Engineer: The starting design is an 81-residue helical minibinder, and its target is a flavodoxin-like domain-containing protein from Actinomycetota.

Target: MNVVVVYESRTGTTREAAELIGGAARRAGADVHVFPIEHIELKPLAEADMVFVGSWVDGLFFFGQRPGGARKIWALPAIDRKRMSVFCTYAKNPGKTLRKMAGILEAKGAEVVEEQAFHRKRLDVGLDAYVADALAAVPVAGSGNRA

Starting design: MSEKVELLLEMVEEAKFLVPPEQRAGLIANFAKLLKKKGISKEDAKRIFKAMYEAAGNNKKDKSKILEAEKFALKEFYGEQ

The two are predicted to dock like this:
């Protein structure tokens, strides 16, 4: 199973979450690459069975939470029909950030299967379950009978 | 109006500022397929295409692609001529 984790990070918190997600996926037996969104390698991305996409919560004033670096998410290549999971890191309130990230990726043709917000001080809370659920959505290699 | 439709309308407004110009035609085409996949009603699909058309402003190329995608969606997904 090939896994790619892509992140947009302002202060390093989302990068740390991405590395933790990558570690959990490796412990589950996946072959994992972790990239900042601006340095994605196309071959690992094309080969991935699951792509995790993460960003930080960008709040315009006190409302309008959205993914940080949304332009870079819109610019992502080769995601048509790709299976994806989204995550974000937040300080106070993630708002609609995950649903906006999923909407962008779905508009580009992705199938988004899992979403998880992580509080910046508690990146471990819910992380293992999130990764397990995302990887469980990947078809078993060599299975000829899929629903 | 469903939460799905509200989110799609918000995304259309954001996209006019965020989508790289060279990717707009492909995104417009994929959006028609997205509406079918999400089970959006014909009435709501027309509202979303109208919002996309207005968001394109003076960009005639984008407007032409939006009208083409709407015509395709109405014909192929909703049974219109």
């Amino acid at each position: 199973m090939n896994v790619v984790v892509v992140y947009e990070s302002r202060t390093g918190t989302t990068r740390e979450a991405a590395e933790l997600i990558g570690g959990a996926a490796r412990r589950a037996g996946a072959d994992v690459h972790v990239f900042p969104i601006e340095h994605i390698e196309l071959k690992p991305l094309a080969e991935a069975d699951m792509v995790f996409v993460g960003s930080w919560v960008d709040g315009l004033f006190f409302f309008g939470q959205r993914p940080g670096g949304a332009r870079k998410i819109w610019a992502l290549p080769a995601i048509d029909r790709k299976r994806m999971s989204v995550f974000c890191t937040y300080a106070k309130n993630p708002g609609k950030t995950l649903r906006k990230m999923a909407g962008i990726l779905e508009a580009k043709g992705a199938e988004v299967v899992e979403e998880q917000a992580f509080h910046r001080k508690r990146l471990d809370v819910g992380l293992d379950a999130y990764v397990a659920d995302a990887l469980a959505a990947v078809p078993v290699a060599g299975s000829g009978n899929r629903a | 109006m469903s939460e799905k439709v509200e989110l799609l309308l918000e995304m259309v407004e954001e996209a006019k500022f965020l989508v790289p110009p060279e990717q707009r035609a492909g995104l417009i085409a994929n959006f028609a397929k997205l509406l079918k996949k999400k089970g959006i009603s014909k009435e709501d699909a027309k509202r979303i295409f109208k919002a996309m058309y207005e968001a394109a402003g003076n960009n005639k190329k984008d407007k032409s692609k939006i009208l083409e995608a709407e015509k395709f969606a109405l014909k192929e997904f909703y049974g219109e001529q």

How does it sit?

Analyst: It has no reliable placement on the target. All structures and binding outcomes here are computer predictions, not measurements. Each design edits the incumbent, the best binder so far, and is compared with it.

Engineer: Take leucine in place of Met11 and isoleucine in place of Leu34. Is predicted binding stronger or weaker?

Analyst: Neither; about equal. The binder does find a position, with Leu11 on its first helix against target Gly103, and Ile34 on its second against target Glu106 and Ala107. Even so, the starting design remains the incumbent.

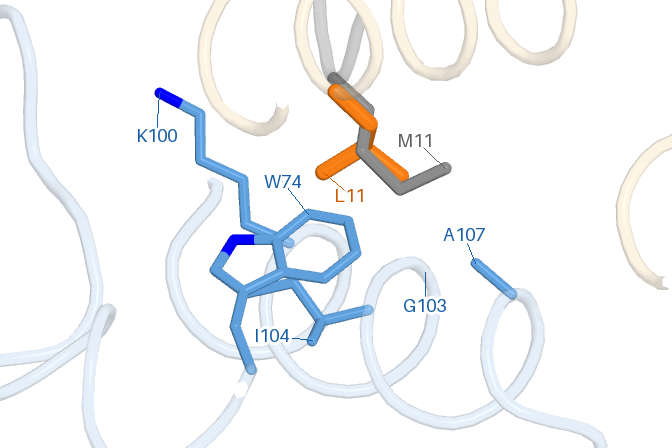
Leucine (orange, new) in place of Met11 (gray, old), with target residues in blue, including Trp74 and Gly103. In every panel, a dashed line is a polar contact in that particular model; the discussion ignores those that don't recur across predictions.

Engineer: I claim methionine in place of Leu27 makes a better binder. Do the predictions agree?

Analyst: They disagree; it's about equal. This trades one greasy side chain for another on the second helix, and the placement stays uncertain. The edit is dropped.

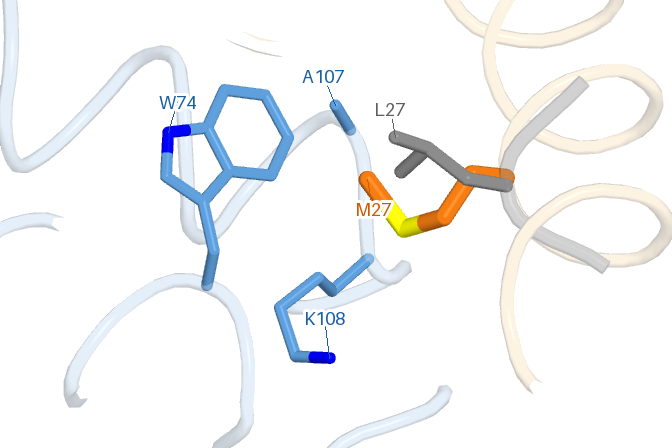
Methionine in place of Leu27, with target Trp74, Ala107 and Lys108.

Engineer: Would you expect tyrosine in place of Asn30 and glutamate in place of Phe31 to loosen the hold?

Analyst: Yes, the predicted hold loosens, so both are dropped. Neither design docks convincingly, leaving no contacts to explain it. Putting a charge where the second helix had a hydrophobic ring may be costly.

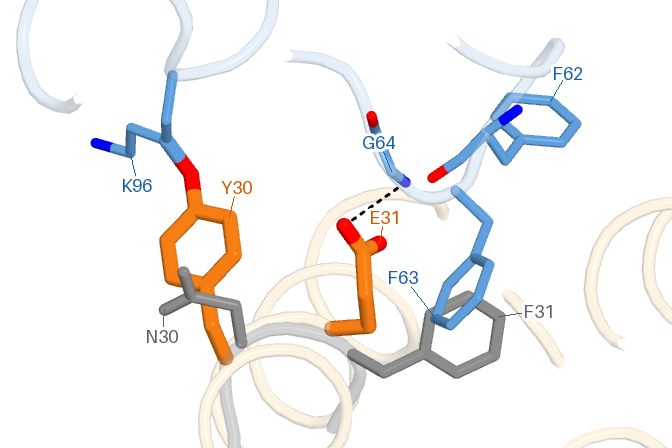
Tyrosine and glutamate in place of Asn30 and Phe31, the old binder overlaid on the new pose, with target Phe62, Phe63 and Lys96.

Engineer: Stronger or weaker with leucine in place of Met11 and tyrosine in place of Leu18?

Analyst: Stronger, as predicted, and this becomes the incumbent. The first helix now settles with Leu11 against target Trp74 and Gly103, and Tyr18 against target Arg71 and Trp74. Glycine leaves room for a bulky neighbor, while an aromatic ring suits both tryptophan and arginine. Leucine brought no gain with its earlier partner, which hints at tyrosine or the pairing.

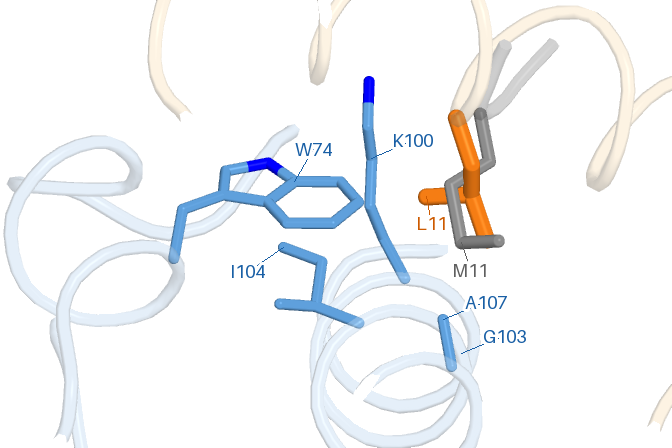
Leucine in place of Met11, with target Trp74, Gly103 and Ile104.

Engineer: Aspartate in place of Glu3 and arginine in place of Tyr18 improve binding. Agree or disagree?

Analyst: Disagree; it's predicted to bind worse, so Tyr18 stays. Either acid at position 3 only grazes target Arg99. Arg18 still lies against target Arg71 and Trp74, but brings two positive charges together, making repulsion the likelier cause.

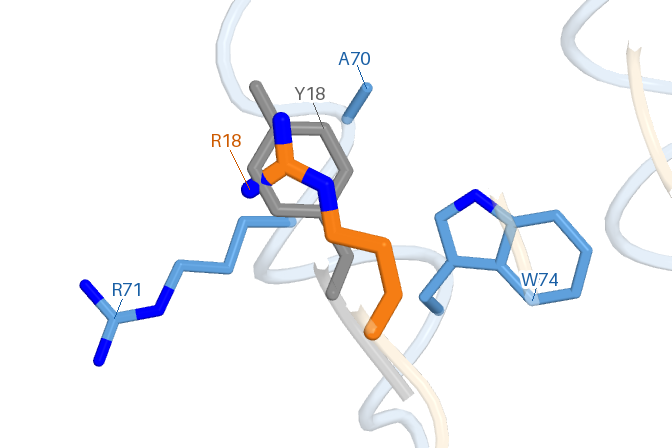
Arginine in place of Tyr18, with target Ala70, Arg71 and Trp74.

Engineer: Should phenylalanine in place of Leu7 and isoleucine in place of Glu14 loosen the hold?

Analyst: Yes, greatly, in the prediction, and the binder loses its defined position. In the incumbent, Leu7 rests on target Arg99 and Lys100. Glu14 lies against target Trp74, hydrogen-bonds to it and forms a salt bridge with target Lys100. Isoleucine can make neither polar bond, though the bulkier phenylalanine may also hurt.

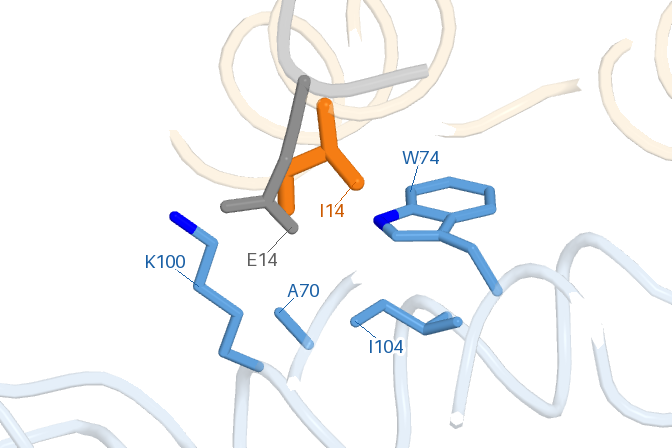
Isoleucine in place of Glu14, overlaid on the earlier pose, with target Trp74 and Lys100.

Engineer: Which way does binding go with glutamine in place of Leu7 and alanine in place of Leu11?

Analyst: Far weaker by prediction, with no dependable pose. These leucines, a helical turn apart, cover target Arg99, Lys100, Trp74 and Gly103. Making one polar and shrinking the other probably strips away much of that hydrophobic cover.

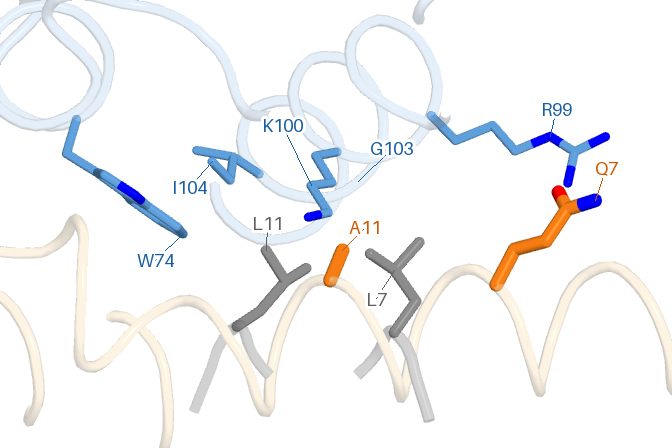
Glutamine and alanine in place of Leu7 and Leu11, with target Trp74, Arg99, Lys100 and Gly103.

Engineer: Suppose I call this better: threonine in place of both Leu11 and Glu14, glutamine in place of Tyr18, and isoleucine in place of Val19.

Analyst: I disagree; predicted binding is far worse, and the placement becomes uncertain. All four original residues touch target Trp74, including Val19 from the loop after the first helix. Dismantling that pocket plausibly explains it, but no single edit can be blamed.

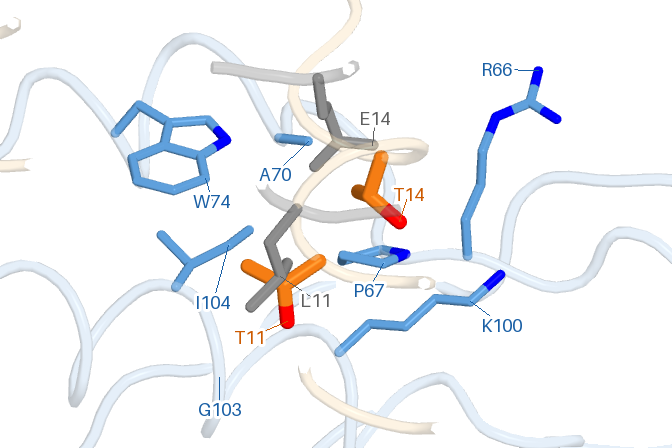
Threonines in place of Leu11 and Glu14, with target Trp74, Lys100, Gly103 and Ile104.

Engineer: Would alanine in place of Lys38 loosen the hold?

Analyst: Yes, the modelled hold loosens, so lysine stays. It bridges from the second helix to target Glu106, whereas alanine makes no lasting contact. The salt bridge between binder Glu14 and target Lys100 also disappears, so the cost may extend beyond the edited site.

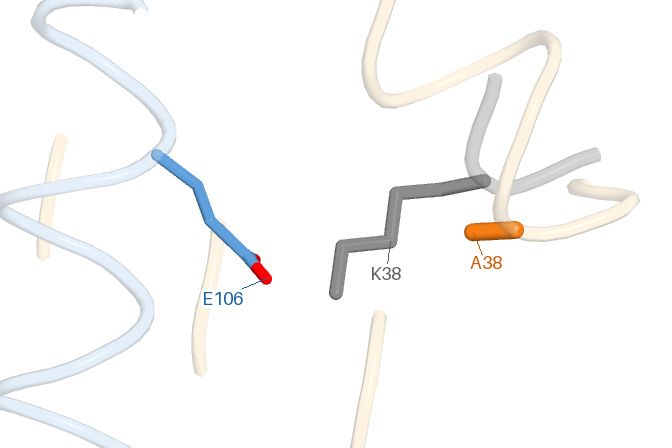
Alanine in place of Lys38, with target Glu106.

Engineer: Pick stronger or weaker for threonine in place of Glu10 and lysine in place of Leu27.

Analyst: Much weaker, as computed, with no settled pose. Glu10 only brushes target Lys100, but Leu27 sits against target Trp74 and Ala107. A charge on that hydrophobic patch is the more obvious suspect.

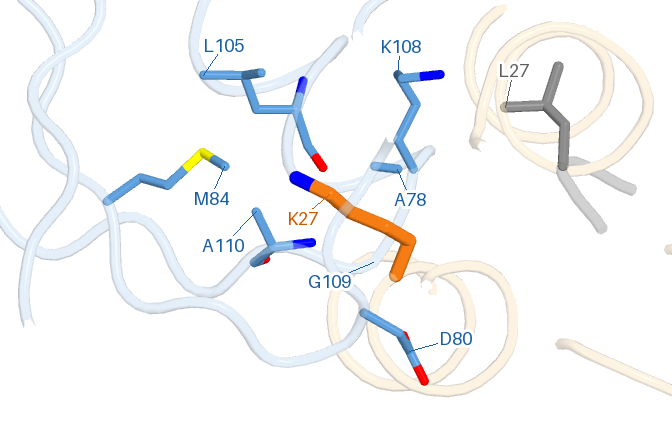
Lysine in place of Leu27, overlaid on the earlier pose, with target Asp80, Leu105 and Lys108.

Engineer: My claim is that lysine in place of Glu14 and histidine in place of Leu27 beat the incumbent.

Analyst: The prediction disagrees; binding is far worse and the docking unreliable. Lysine reverses the charge that paired with target Lys100, and histidine is more polar than the leucine beside target Trp74. Either could be damaging.

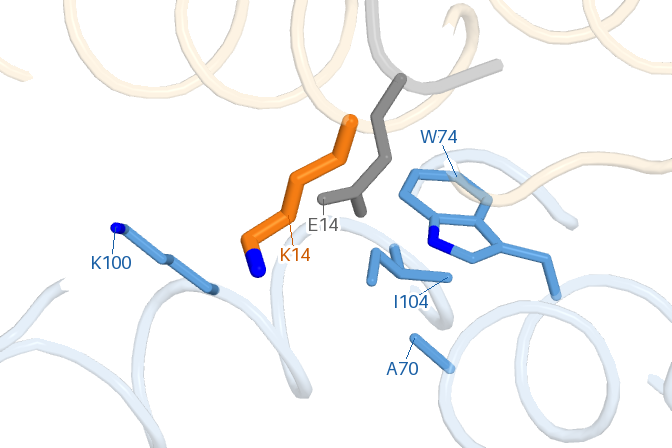
Lysine in place of Glu14, with target Trp74 and Lys100.

Engineer: Do you expect a looser hold from tyrosine in place of Glu3 and asparagine in place of Leu34?

Analyst: Yes, the predicted hold is much looser, and no clear pose survives. Glu3 hardly reaches target Arg99, while Leu34 leans on target Glu106 and Ala107. Small, polar asparagine probably fills that space poorly, though tyrosine may share the blame.

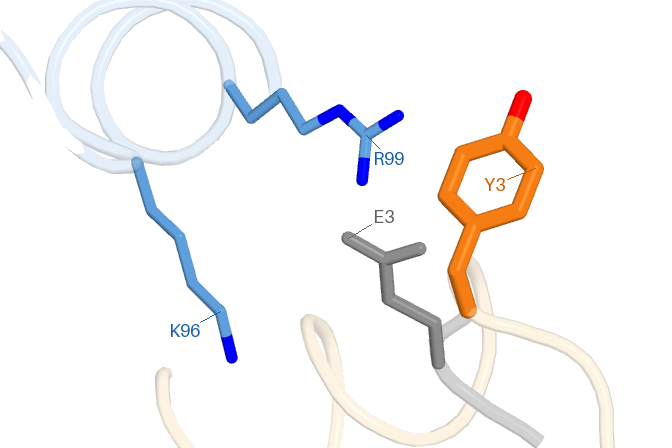
Tyrosine in place of Glu3, with target Lys96 and Arg99.

Engineer: Is binding stronger or weaker with leucine in place of Asp62?

Analyst: Stronger in the model, making this the incumbent. Neither residue, on the fourth helix, keeps contact with the target, so the effect looks indirect. Binder Tyr18 gains target Ala70, and binder Asn30 meets target Ala107, hydrogen-bonding to its backbone. Meanwhile binder Pro20, Gln23 and Leu34 lose contacts with target Ala75, Lys108 and Ala107, respectively.

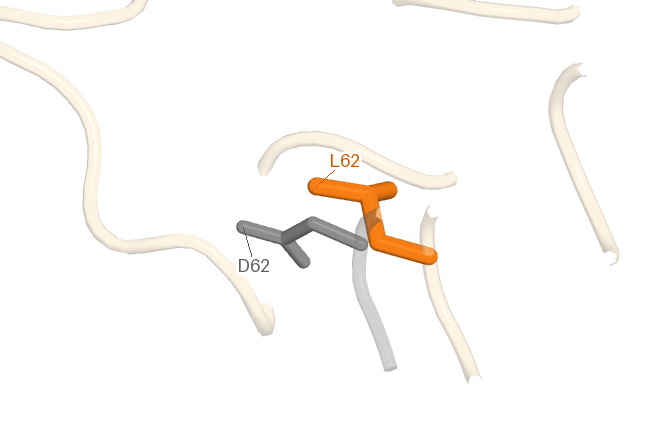
Leucine in place of Asp62, with no target residue close enough to draw.

Engineer: Aspartate in place of Glu14 and lysine in place of Phe31 make a better binder. Agreed?

Analyst: No; it's predicted to bind far worse, with its position unresolved. Aspartate keeps the charge but may be too short to reach both target Trp74 and Lys100. Lysine also puts a charge where Phe31 covered target Ala107, so the causes can't be separated.

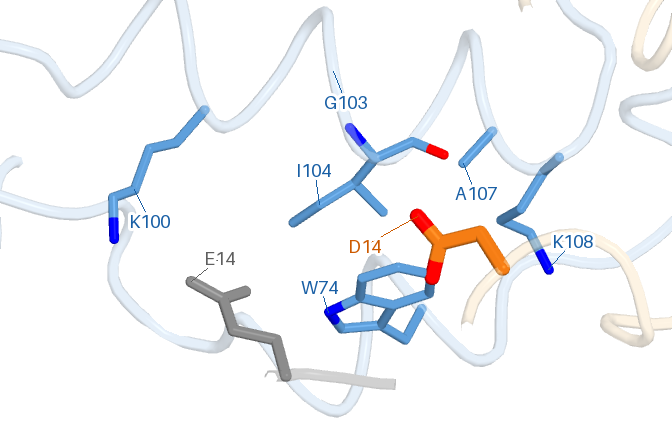
Aspartate in place of Glu14, overlaid on the earlier pose, with target Trp74 and Lys100.

Engineer: Would glutamate in place of Gln23 and valine in place of Ala32 loosen the hold?

Analyst: No, they're predicted to tighten it, and both carry forward. These second-helix positions have no persistent target contact before or after, so contacts don't explain the gain.

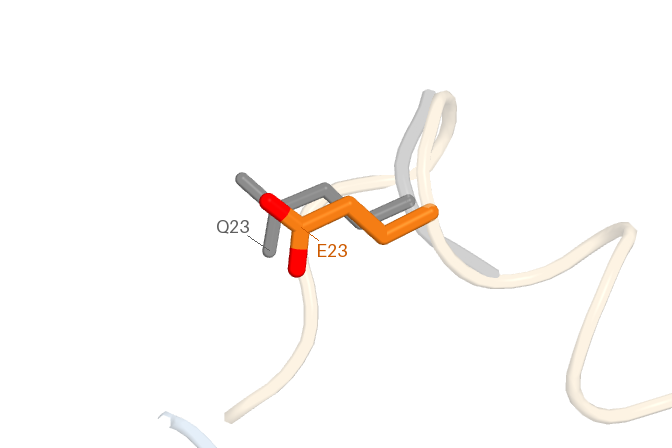
Glutamate in place of Gln23, with no target residue close enough to draw.

Engineer: Stronger or weaker, given methionine in place of Leu27 and isoleucine in place of Leu35?

Analyst: Predicted binding is stronger, and both join the incumbent. Leu27 was touching target Trp74 and Lys108; Met27 touches Trp74 and Ala107. Position 35 stays off the interface. Flexible methionine may fit this patch better, but it brought no gain in the undocked starting design, and isoleucine could contribute.

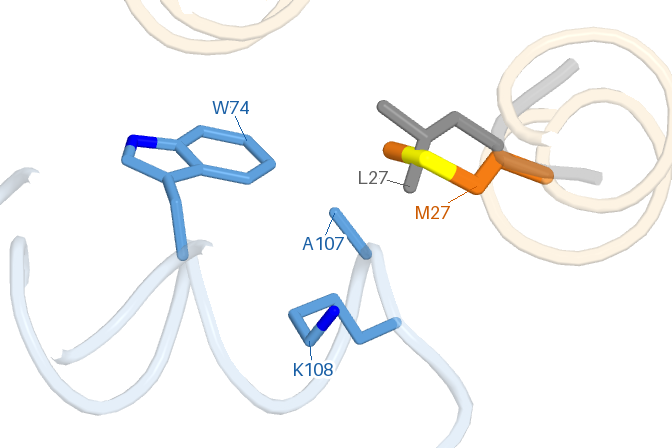
Methionine in place of Leu27, with target Trp74, Ala107 and Lys108.

Engineer: I claim a better binder from lysine in place of both Ala29 and Glu43, phenylalanine in place of Lys38, and glutamate in place of Lys61.

Analyst: Agreed, it's predicted to bind better, and all four are kept. Lys29 adds a salt bridge to Asp80 in a target loop, where alanine had no stable contact, and binder Glu10 now rests on target Lys100. Lys38 was by now only skimming target Glu106, as phenylalanine does, so there was little to lose. Positions 43 and 61, on the third and fourth helices, stay clear of the target. The new bridge may help, but isn't tested alone.

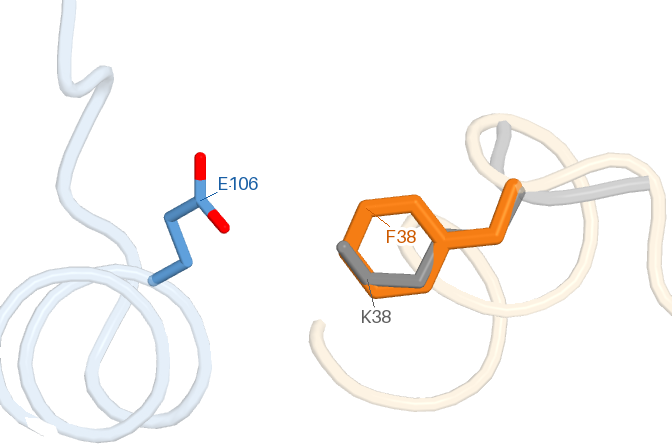
Phenylalanine in place of Lys38, with target Glu106.

Engineer: Which design is best overall?

Analyst: That one, with a confidently modelled interface and far better predicted binding than the start.

Final design: MSEKVELLLELVEEAKFYVPPEERAGMIKNFVKLIKKFGISKKDAKRIFKAMYEAAGNNKELKSKILEAEKFALKEFYGEQ

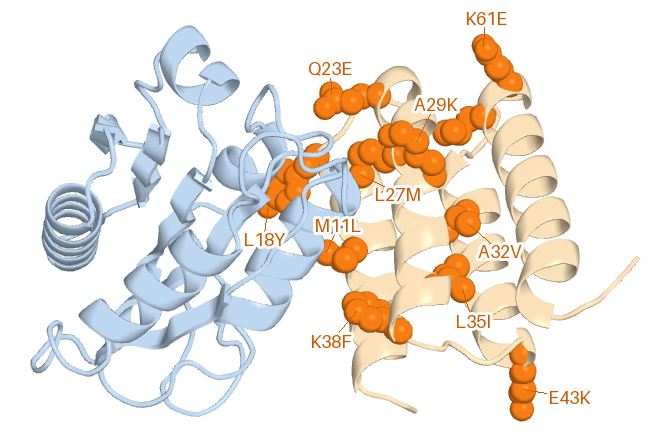
The whole final complex, target pale blue and binder pale orange, with side chains that differ from the start as orange spheres.

Engineer: So what does this target want from a binder?

Analyst: The predictions favor enclosing target Trp74 with the binder's Leu11, Ala15, Tyr18, Val19 and Met27, while Glu14 hydrogen-bonds to it. Nearby, the target helix running from Arg99 to Lys108 takes hydrophobic side chains at binder positions 7, 11, 31 and 34, plus a backbone hydrogen bond from binder Asn30.

Around that core, they favor complementary charges. The binder's Glu3 pairs with target Arg99, its Glu10 and Glu14 with target Lys100, its Lys29 with target Asp80, and its Lys37 with target Glu106.

They argue against a positive charge at binder position 18, replacing Glu14, or making the hydrophobic contacts small or polar, though these warnings come from combined edits. Positions away from the interface also deserve attention, since Leu62 improves predicted binding with no steady contact of its own.